Q: A loop glutamate of the target lies among several side chains of a nanobody in the starting model. What are the two proteins?

A: The target is a histidine triad domain protein from Lachnospiraceae. Every structure and binding outcome here is predicted by computation rather than measured.

Target: MRCMYCEEGGPDLIRIRKVKRHTLYLHRDQTYPGRCILAAEQHIKKLTDLTAEEYTQLCREMYTAAVILNRLFSPDKINYAILGDCSEHLHIHIVPKYKEKKNWGYLFEMNEEHPVLLENEAYEAVRQRIIKELEREEAAL

Starting nanobody: QVQLVESGGGLVQAGGSLRLSCAASGSDISDNSVGWYRQAPGKQRELVAAIIFFPVHFYADSVKGRFTLSRDNAKNTVYLQMNSLKPEDTAVYYCNVNGSESYWGQGTQVTVSS

Structure prediction before any mutation:
Amino acid sequence: MRCMYCEEGGPDLIRIRKVKRHTLYLHRDQTYPGRCILAAEQHIKKLTDLTAEEYTQLCREMYTAAVILNRLFSPDKINYAILGDCSEHLHIHIVPKYKEKKNWGYLFEMNEEHPVLLENEAYEAVRQRIIKELEREEAAL
Amino acid sequence: QVQLVESGGGLVQAGGSLRLSCAASGSDISDNSVGWYRQAPGKQRELVAAIIFFPVHFYADSVKGRFTLSRDNAKNTVYLQMNSLKPEDTAVYYCNVNGSESYWGQGTQVTVSS
């Protein structure tokens, strides 16, 4: 089976850019507005295949993504999940959640039967806003 | 089943103003991504202004400062206030609402004469 993260990120993902080493994707299913995936640079299957230093860098980039999503989307919480039963390439689901909205208090639904989708122009607008926020974070360092 | 009724288009002189309205029925759209798109003959459709997910607002660079998008949730209606209109703003304007499905108005013509 081909690894979608080693290639272009599969049909449900829109590539944003690397945070530093790892790649941030916007998920096309926006039932949870701002839903993203942070994918490891290398095809690593288990979290424990990382050295402690590599794991620390992944966490820093997850944190950077979270800061940007909090600023842009003002979620009530962000859920983070490292799964990989189906796609083994190490990746983090980053799922903003909103009180009184879909699945507050429960696990997010990974495969919505009726996902909320945007027009291509709207996806690009969101993507560009996230890119601008990443540039802002880089300038502040 | 969301139905969208657009109004407010027409012919206006350069420098003038128009206010577009998009009234939704069939479902409450308070939590939906809503926006205005435009398409001139022979050109690709472009996003003009949107509330993608509250509080995230978007305006195309070509209209920033001149156009204002607003939403009246009590009336289930989205507005586009268009000021300082230019001939380049001439297009059919479409209202769009996204949920599990995408809903579009039929379009309203805006023509800006010099």

Numbering runs sequentially along each chain, not by an antibody scheme. That glutamate is target Glu119, which, like its neighbour Glu121, meets binder framework residues Tyr37 and Arg45. All substitutions are in the binder.

Q: What does F53G+F58L+N98S do?

A: In CDR2, Phe53 starts against target Gln30, Pro33, Phe73 and Leu118, and Phe58 against target Ala125; in CDR3, Asn98 touches target Leu118. Predicted binding is stronger, making this the running best. Gly53 only grazes the target, but Leu58 spans its helix at Ala125, Val126 and Arg129, and Ser98 hydrogen-bonds to its Leu117 backbone. Shedding two rings may let the loops settle, though no substitution can be credited alone.

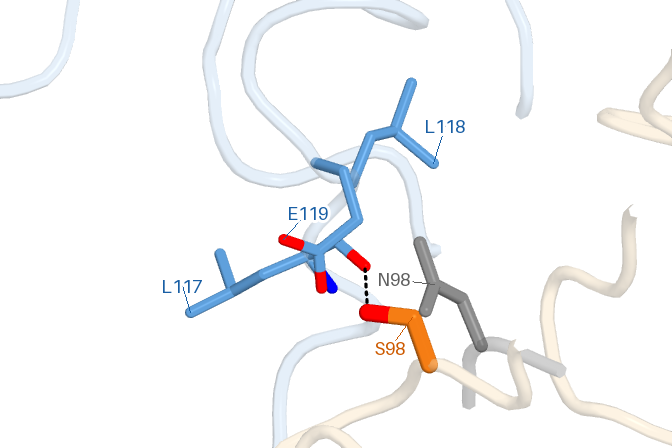
N98S beside target Leu117, Leu118 and Glu119, with the old side chain gray, the new one orange and the target's residues blue. Each close-up shows one of several predicted models, with close polar atoms joined by dashes; the text counts only contacts that most of the models share.

Q: And S98I on that background?

A: It removes the hydroxyl bonded to the target's Leu117 backbone. Predicted binding is much weaker. Ile98 touches target Leu118, but binder Gly99 and Ser100 lose contacts, suggesting that a branched hydrophobic side chain displaces CDR3.

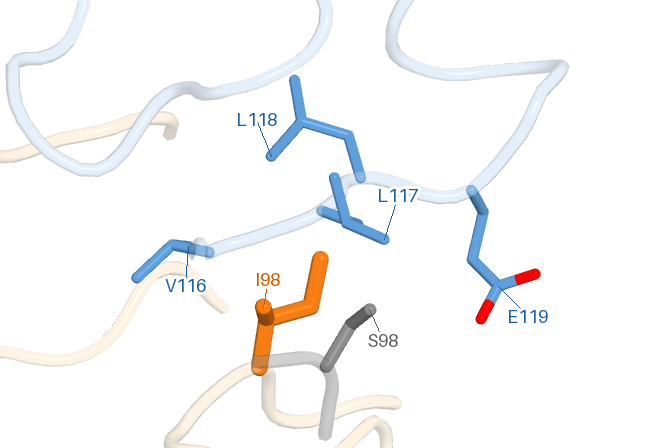
S98I with target Val116, Leu117, Leu118 and Glu119.

Q: What about N96D?

A: Asn96, in CDR3, hydrogen-bonds to target Glu119. This mutant has far weaker predicted binding and no reliably modelled complex. Aspartate probably replaces a hydrogen-bond donor with a charge that repels the glutamate.

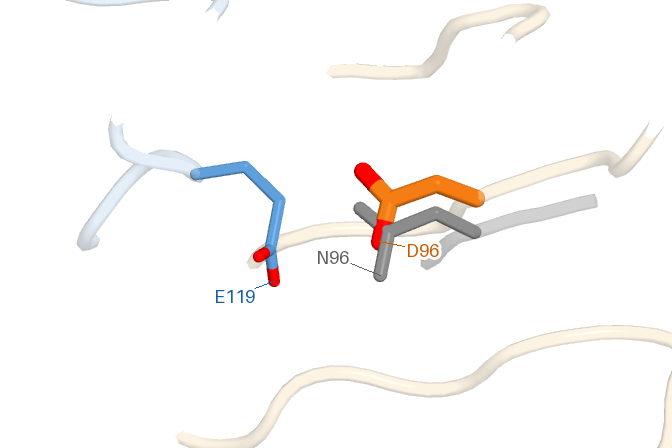
N96D with target Glu119.

Q: How does I52L+G53E+N96H+G99Y fare?

A: Ile52 rests on target Leu118 and Val126, Gly53 grazes target Pro33, Asn96 bonds to target Glu119, and Gly99 pairs backbones with target Leu117. Predicted binding is much weaker, and the binder's placement is uncertain. Replacing two glycines could crowd the interface, but the cause is unresolved.

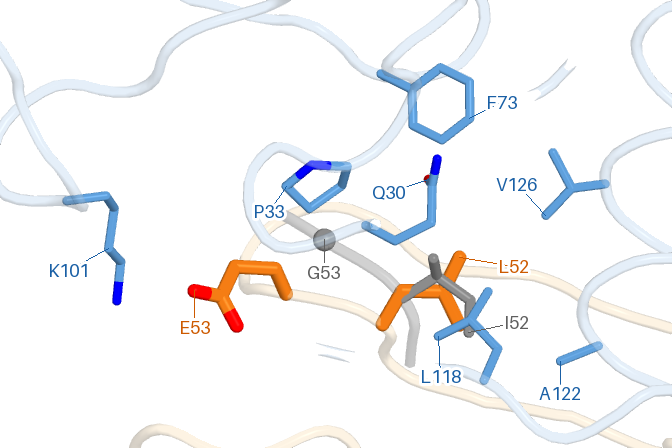
I52L and G53E with target Pro33, Leu118 and Val126.

Q: What happens with I52L+F54A+S100A+S102T?

A: Besides Ile52, this alters Phe54, against target Lys101; Ser100, against target His114 and Pro115; and Ser102, bonded to target Glu119. The result is weaker predicted binding. Leu52 loses target Val126, Ala54 touches target Tyr98 instead, Ala100 keeps only target His114, and Thr102 loses the bond. These small losses may add up.

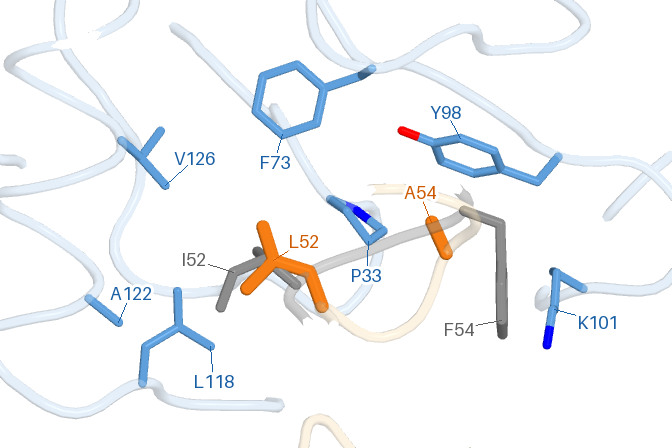
I52L and F54A with target Tyr98, Lys101, Leu118 and Val126.

Q: And I52V alone?

A: It trims the side chain touching target Leu118 and Val126. Predicted binding is essentially unchanged, so the running best keeps isoleucine. Val52 retains only the Leu118 contact, and the missing carbon seems dispensable.

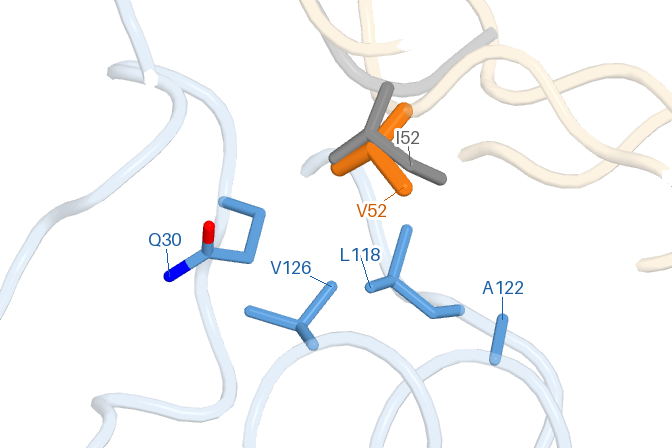
I52V with target Leu118, Ala122 and Val126.

Q: What does G53R bring?

A: Gly53 hardly reaches target Pro33. With arginine, predicted binding is weaker. Arg53 lies against that proline and bonds to the target's Thr31 backbone, while binder Ser100 loses its backbone bond to target Pro115. Accommodating the long side chain may shift the binder, costing more than it adds.

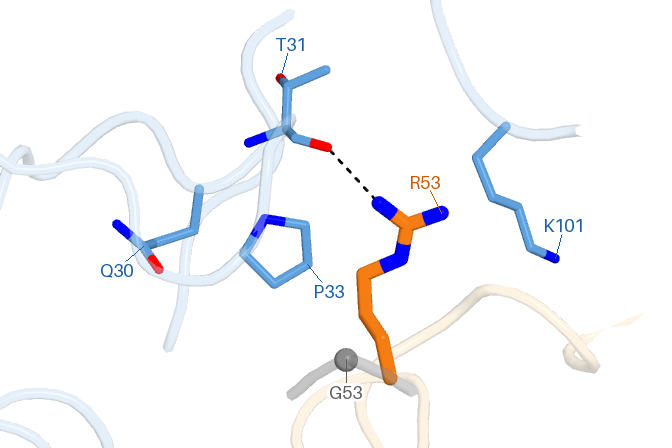
G53R with target Gln30, Thr31, Pro33 and Lys101.

Q: What about P55S?

A: Pro55, in CDR2, sits against target Phe73. Predicted binding becomes stronger, and this is the new running best. Ser55 only skims target Phe73 and Ser74, so its own contacts do not explain the gain. Removing proline's backbone constraint may let the loop relax.

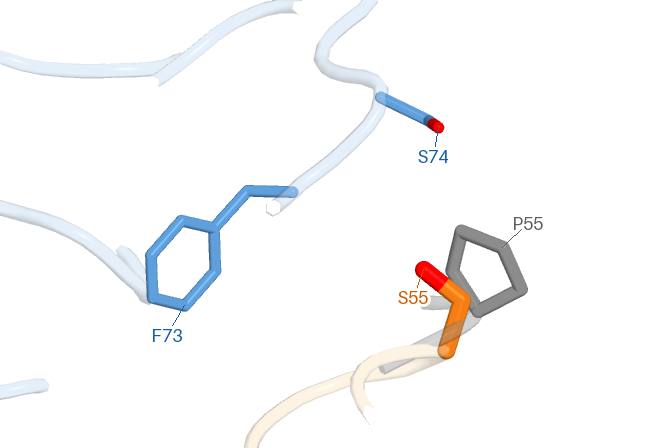
P55S with target Phe73 and Ser74.

Q: Does L58I matter?

A: Leu58 covers target Ala125, Val126 and Arg129. Predicted binding stays about level, and leucine is kept. Ile58 loses the arginine but holds the other two, which may be the more useful hydrophobic contacts.

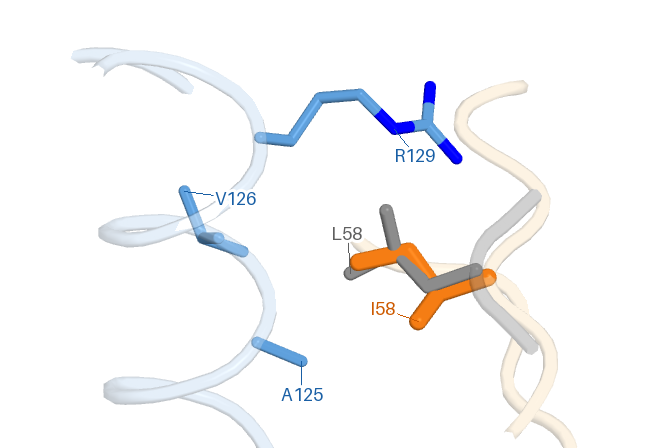
L58I with target Ala125, Val126 and Arg129.

Q: What follows from S33T+I52V+V56L+S98N?

A: Ser33, in CDR1, and Ser98 now only brush target Leu118; Ile52 touches target Leu118 and Val126, and Val56 target Phe73. Stronger predicted binding makes this the running best. Thr33 and Asn98 both press on target Leu118, Val52 keeps target Val126, and Leu56 reaches target Leu72 as well as Phe73. Binder Ser55 gains a bond to the target's Phe73 backbone, although Gly99 and Ser100 lose hydrogen bonds. Fuller hydrophobic coverage plausibly helps, but individual contributions are unknown.

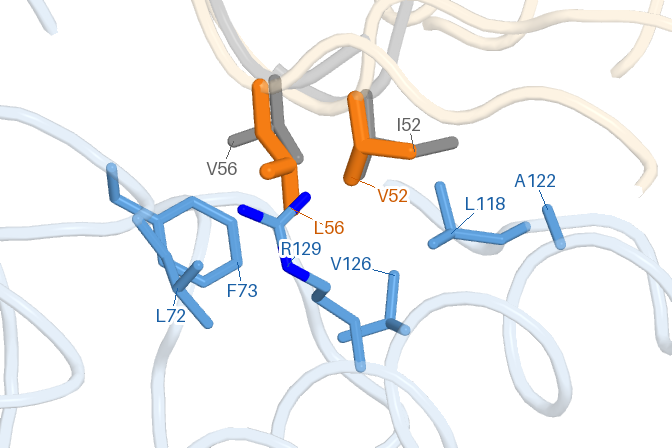
I52V and V56L with target Leu72, Phe73, Leu118 and Val126.

Q: And G53M+L58Y+N98V+S100L?

A: Gly53 and Ser100 scarcely touch the target, while Leu58 spans its helix and Asn98 meets its Leu118. Predicted binding is far weaker. Met53 gains target Pro33, but Tyr58 keeps only target Ala125, and Val98 and Leu100 make glancing contacts. The ring at 58 and the branching at 98 may both fit poorly.

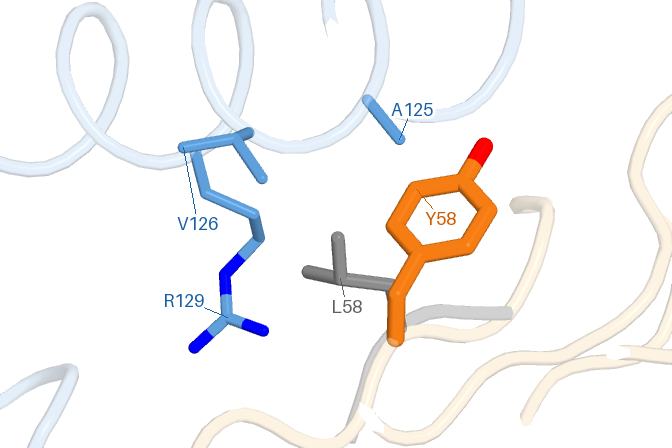
L58Y with target Ala125, Val126 and Arg129.

Q: How about G53R+F54L+L58I?

A: Alongside Gly53 and Leu58, this replaces Phe54, now nestled among target Pro33, Tyr98 and Lys101. Much weaker binding is predicted. Arg53 bonds to the target backbone at Gln30 and Thr31, Leu54 keeps only target Tyr98, and Ile58 loses target Arg129. Since L58I was neutral earlier, the other two are likelier causes.

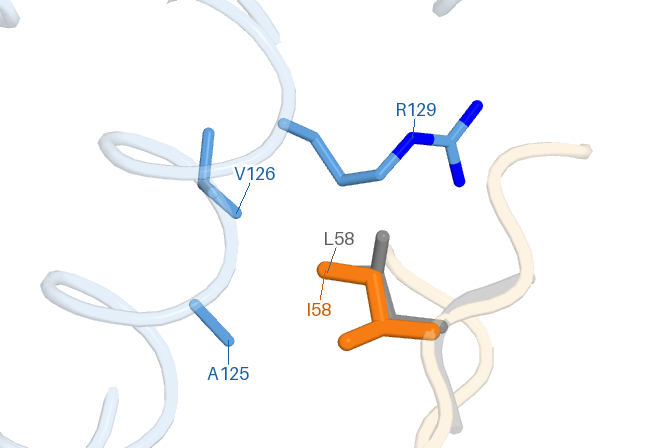
L58I with target Ala125, Val126 and Arg129.

Q: What does D31E+G53L+F54I do?

A: Asp31, in CDR1, forms a salt bridge with target Lys101, near where Gly53 and Phe54 meet target Pro33. Again, predicted binding is much weaker. Glu31 preserves the bridge and Leu53 touches the proline, but Ile54 finds no stable contact. Losing the ring while filling the glycine's space probably spoils the fit.

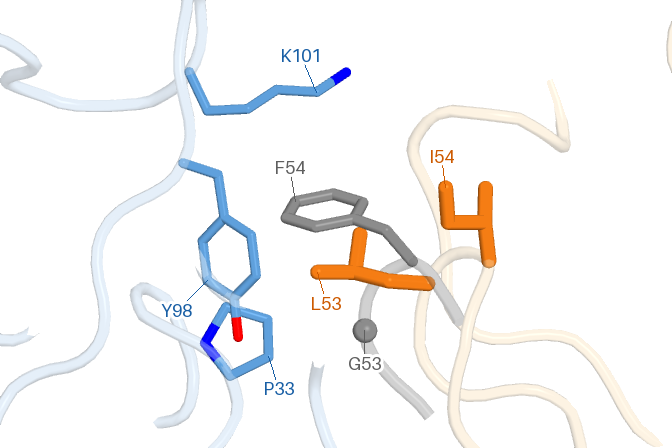
F54I and G53L with target Pro33, Tyr98 and Lys101.

Q: And D31K+F54W+L56I+L58Q?

A: These replace Asp31's bridge to target Lys101, Phe54's ring, and the leucines on target Phe73 and Val126. Predicted binding is far weaker, with no dependable pose. Lysine facing lysine could repel, and glutamine may suit the hydrophobic helix face poorly, but neither is isolated.

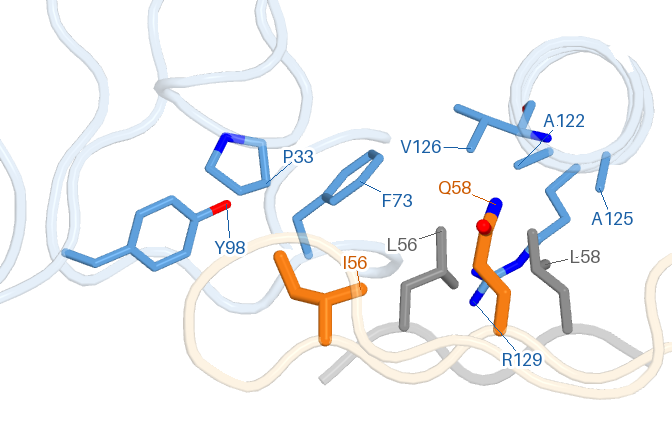
L58Q and L56I with target Phe73, Ala125, Val126 and Arg129.

Q: What about S30Y+D31S+G53W+S102N?

A: Ser30 grazes target Lys101 and Asp31 pairs with it; Gly53 skims target Pro33, and Ser102 bonds to target Glu119. The mutant shows much weaker predicted binding and no trustworthy placement. The deleted charge and the bulky tryptophan are plausible causes.

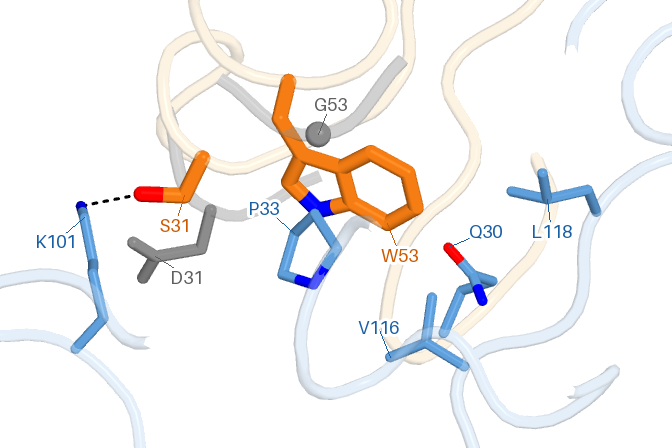
G53W and D31S with target Gln30, Pro33 and Lys101.

Q: And V52L+F54L+N96S?

A: Val52 touches target Val126, Phe54 sits among target Pro33, Tyr98 and Lys101, and Asn96 now barely reaches target Glu119. Predicted binding is weaker. Leu52 adds target Leu118 and Ser96 remains marginal, but Leu54 keeps only target Lys101, and binder Ser102 loses its hydrogen bond. Those losses may outweigh the gain.

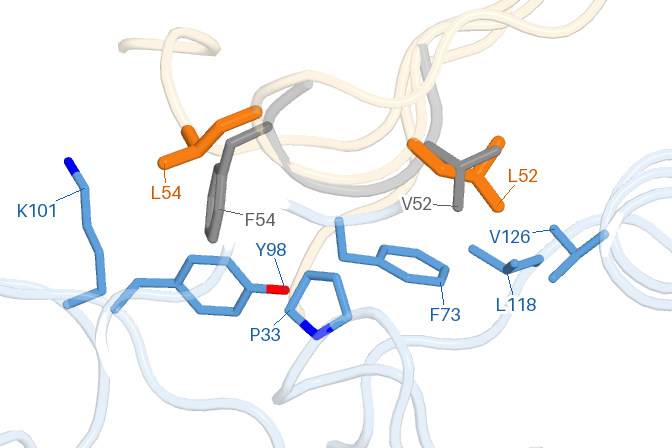
V52L and F54L with target Pro33, Tyr98, Lys101, Leu118 and Val126.

Q: Which design is best overall?

A: The one carrying S33T+I52V+F53G+P55S+V56L+F58L, with Asn98 restored. Its interface is confidently modelled, and its predicted binding is much stronger than the starting design's.

Final nanobody: QVQLVESGGGLVQAGGSLRLSCAASGSDISDNTVGWYRQAPGKQRELVAAIVGFSLHLYADSVKGRFTLSRDNAKNTVYLQMNSLKPEDTAVYYCNVNGSESYWGQGTQVTVSS

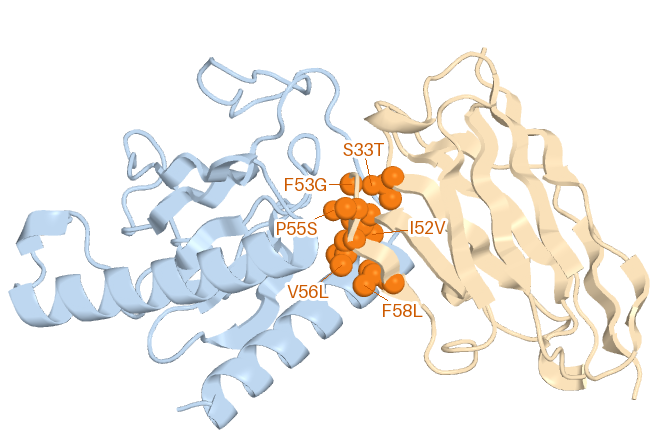
The whole final complex, with the target pale blue, the binder pale orange and side chains that differ from the start as orange spheres.

Q: What does this target want from a binder?

A: The predictions favor medium aliphatic side chains at binder positions 52, 56 and 58, covering target Leu72, Phe73, Ala125 and Val126. They favor glycine at 53, phenylalanine at 54 and serine at 55, though the evidence for Phe54 comes only from combined substitutions. Target Leu118 is well served by binder Thr33 and Asn98.

Around these, the favored designs keep complementary polar partners: binder Asp31 for target Lys101, Arg45 for target Glu119 and Glu121, and Ser102 for target Glu119. Framework Tyr37, Leu47 and Trp104 also lie against those glutamates, but were never varied. The predictions argue against large side chains at binder position 53, a negative charge at 96, and branched hydrophobic residues at 98.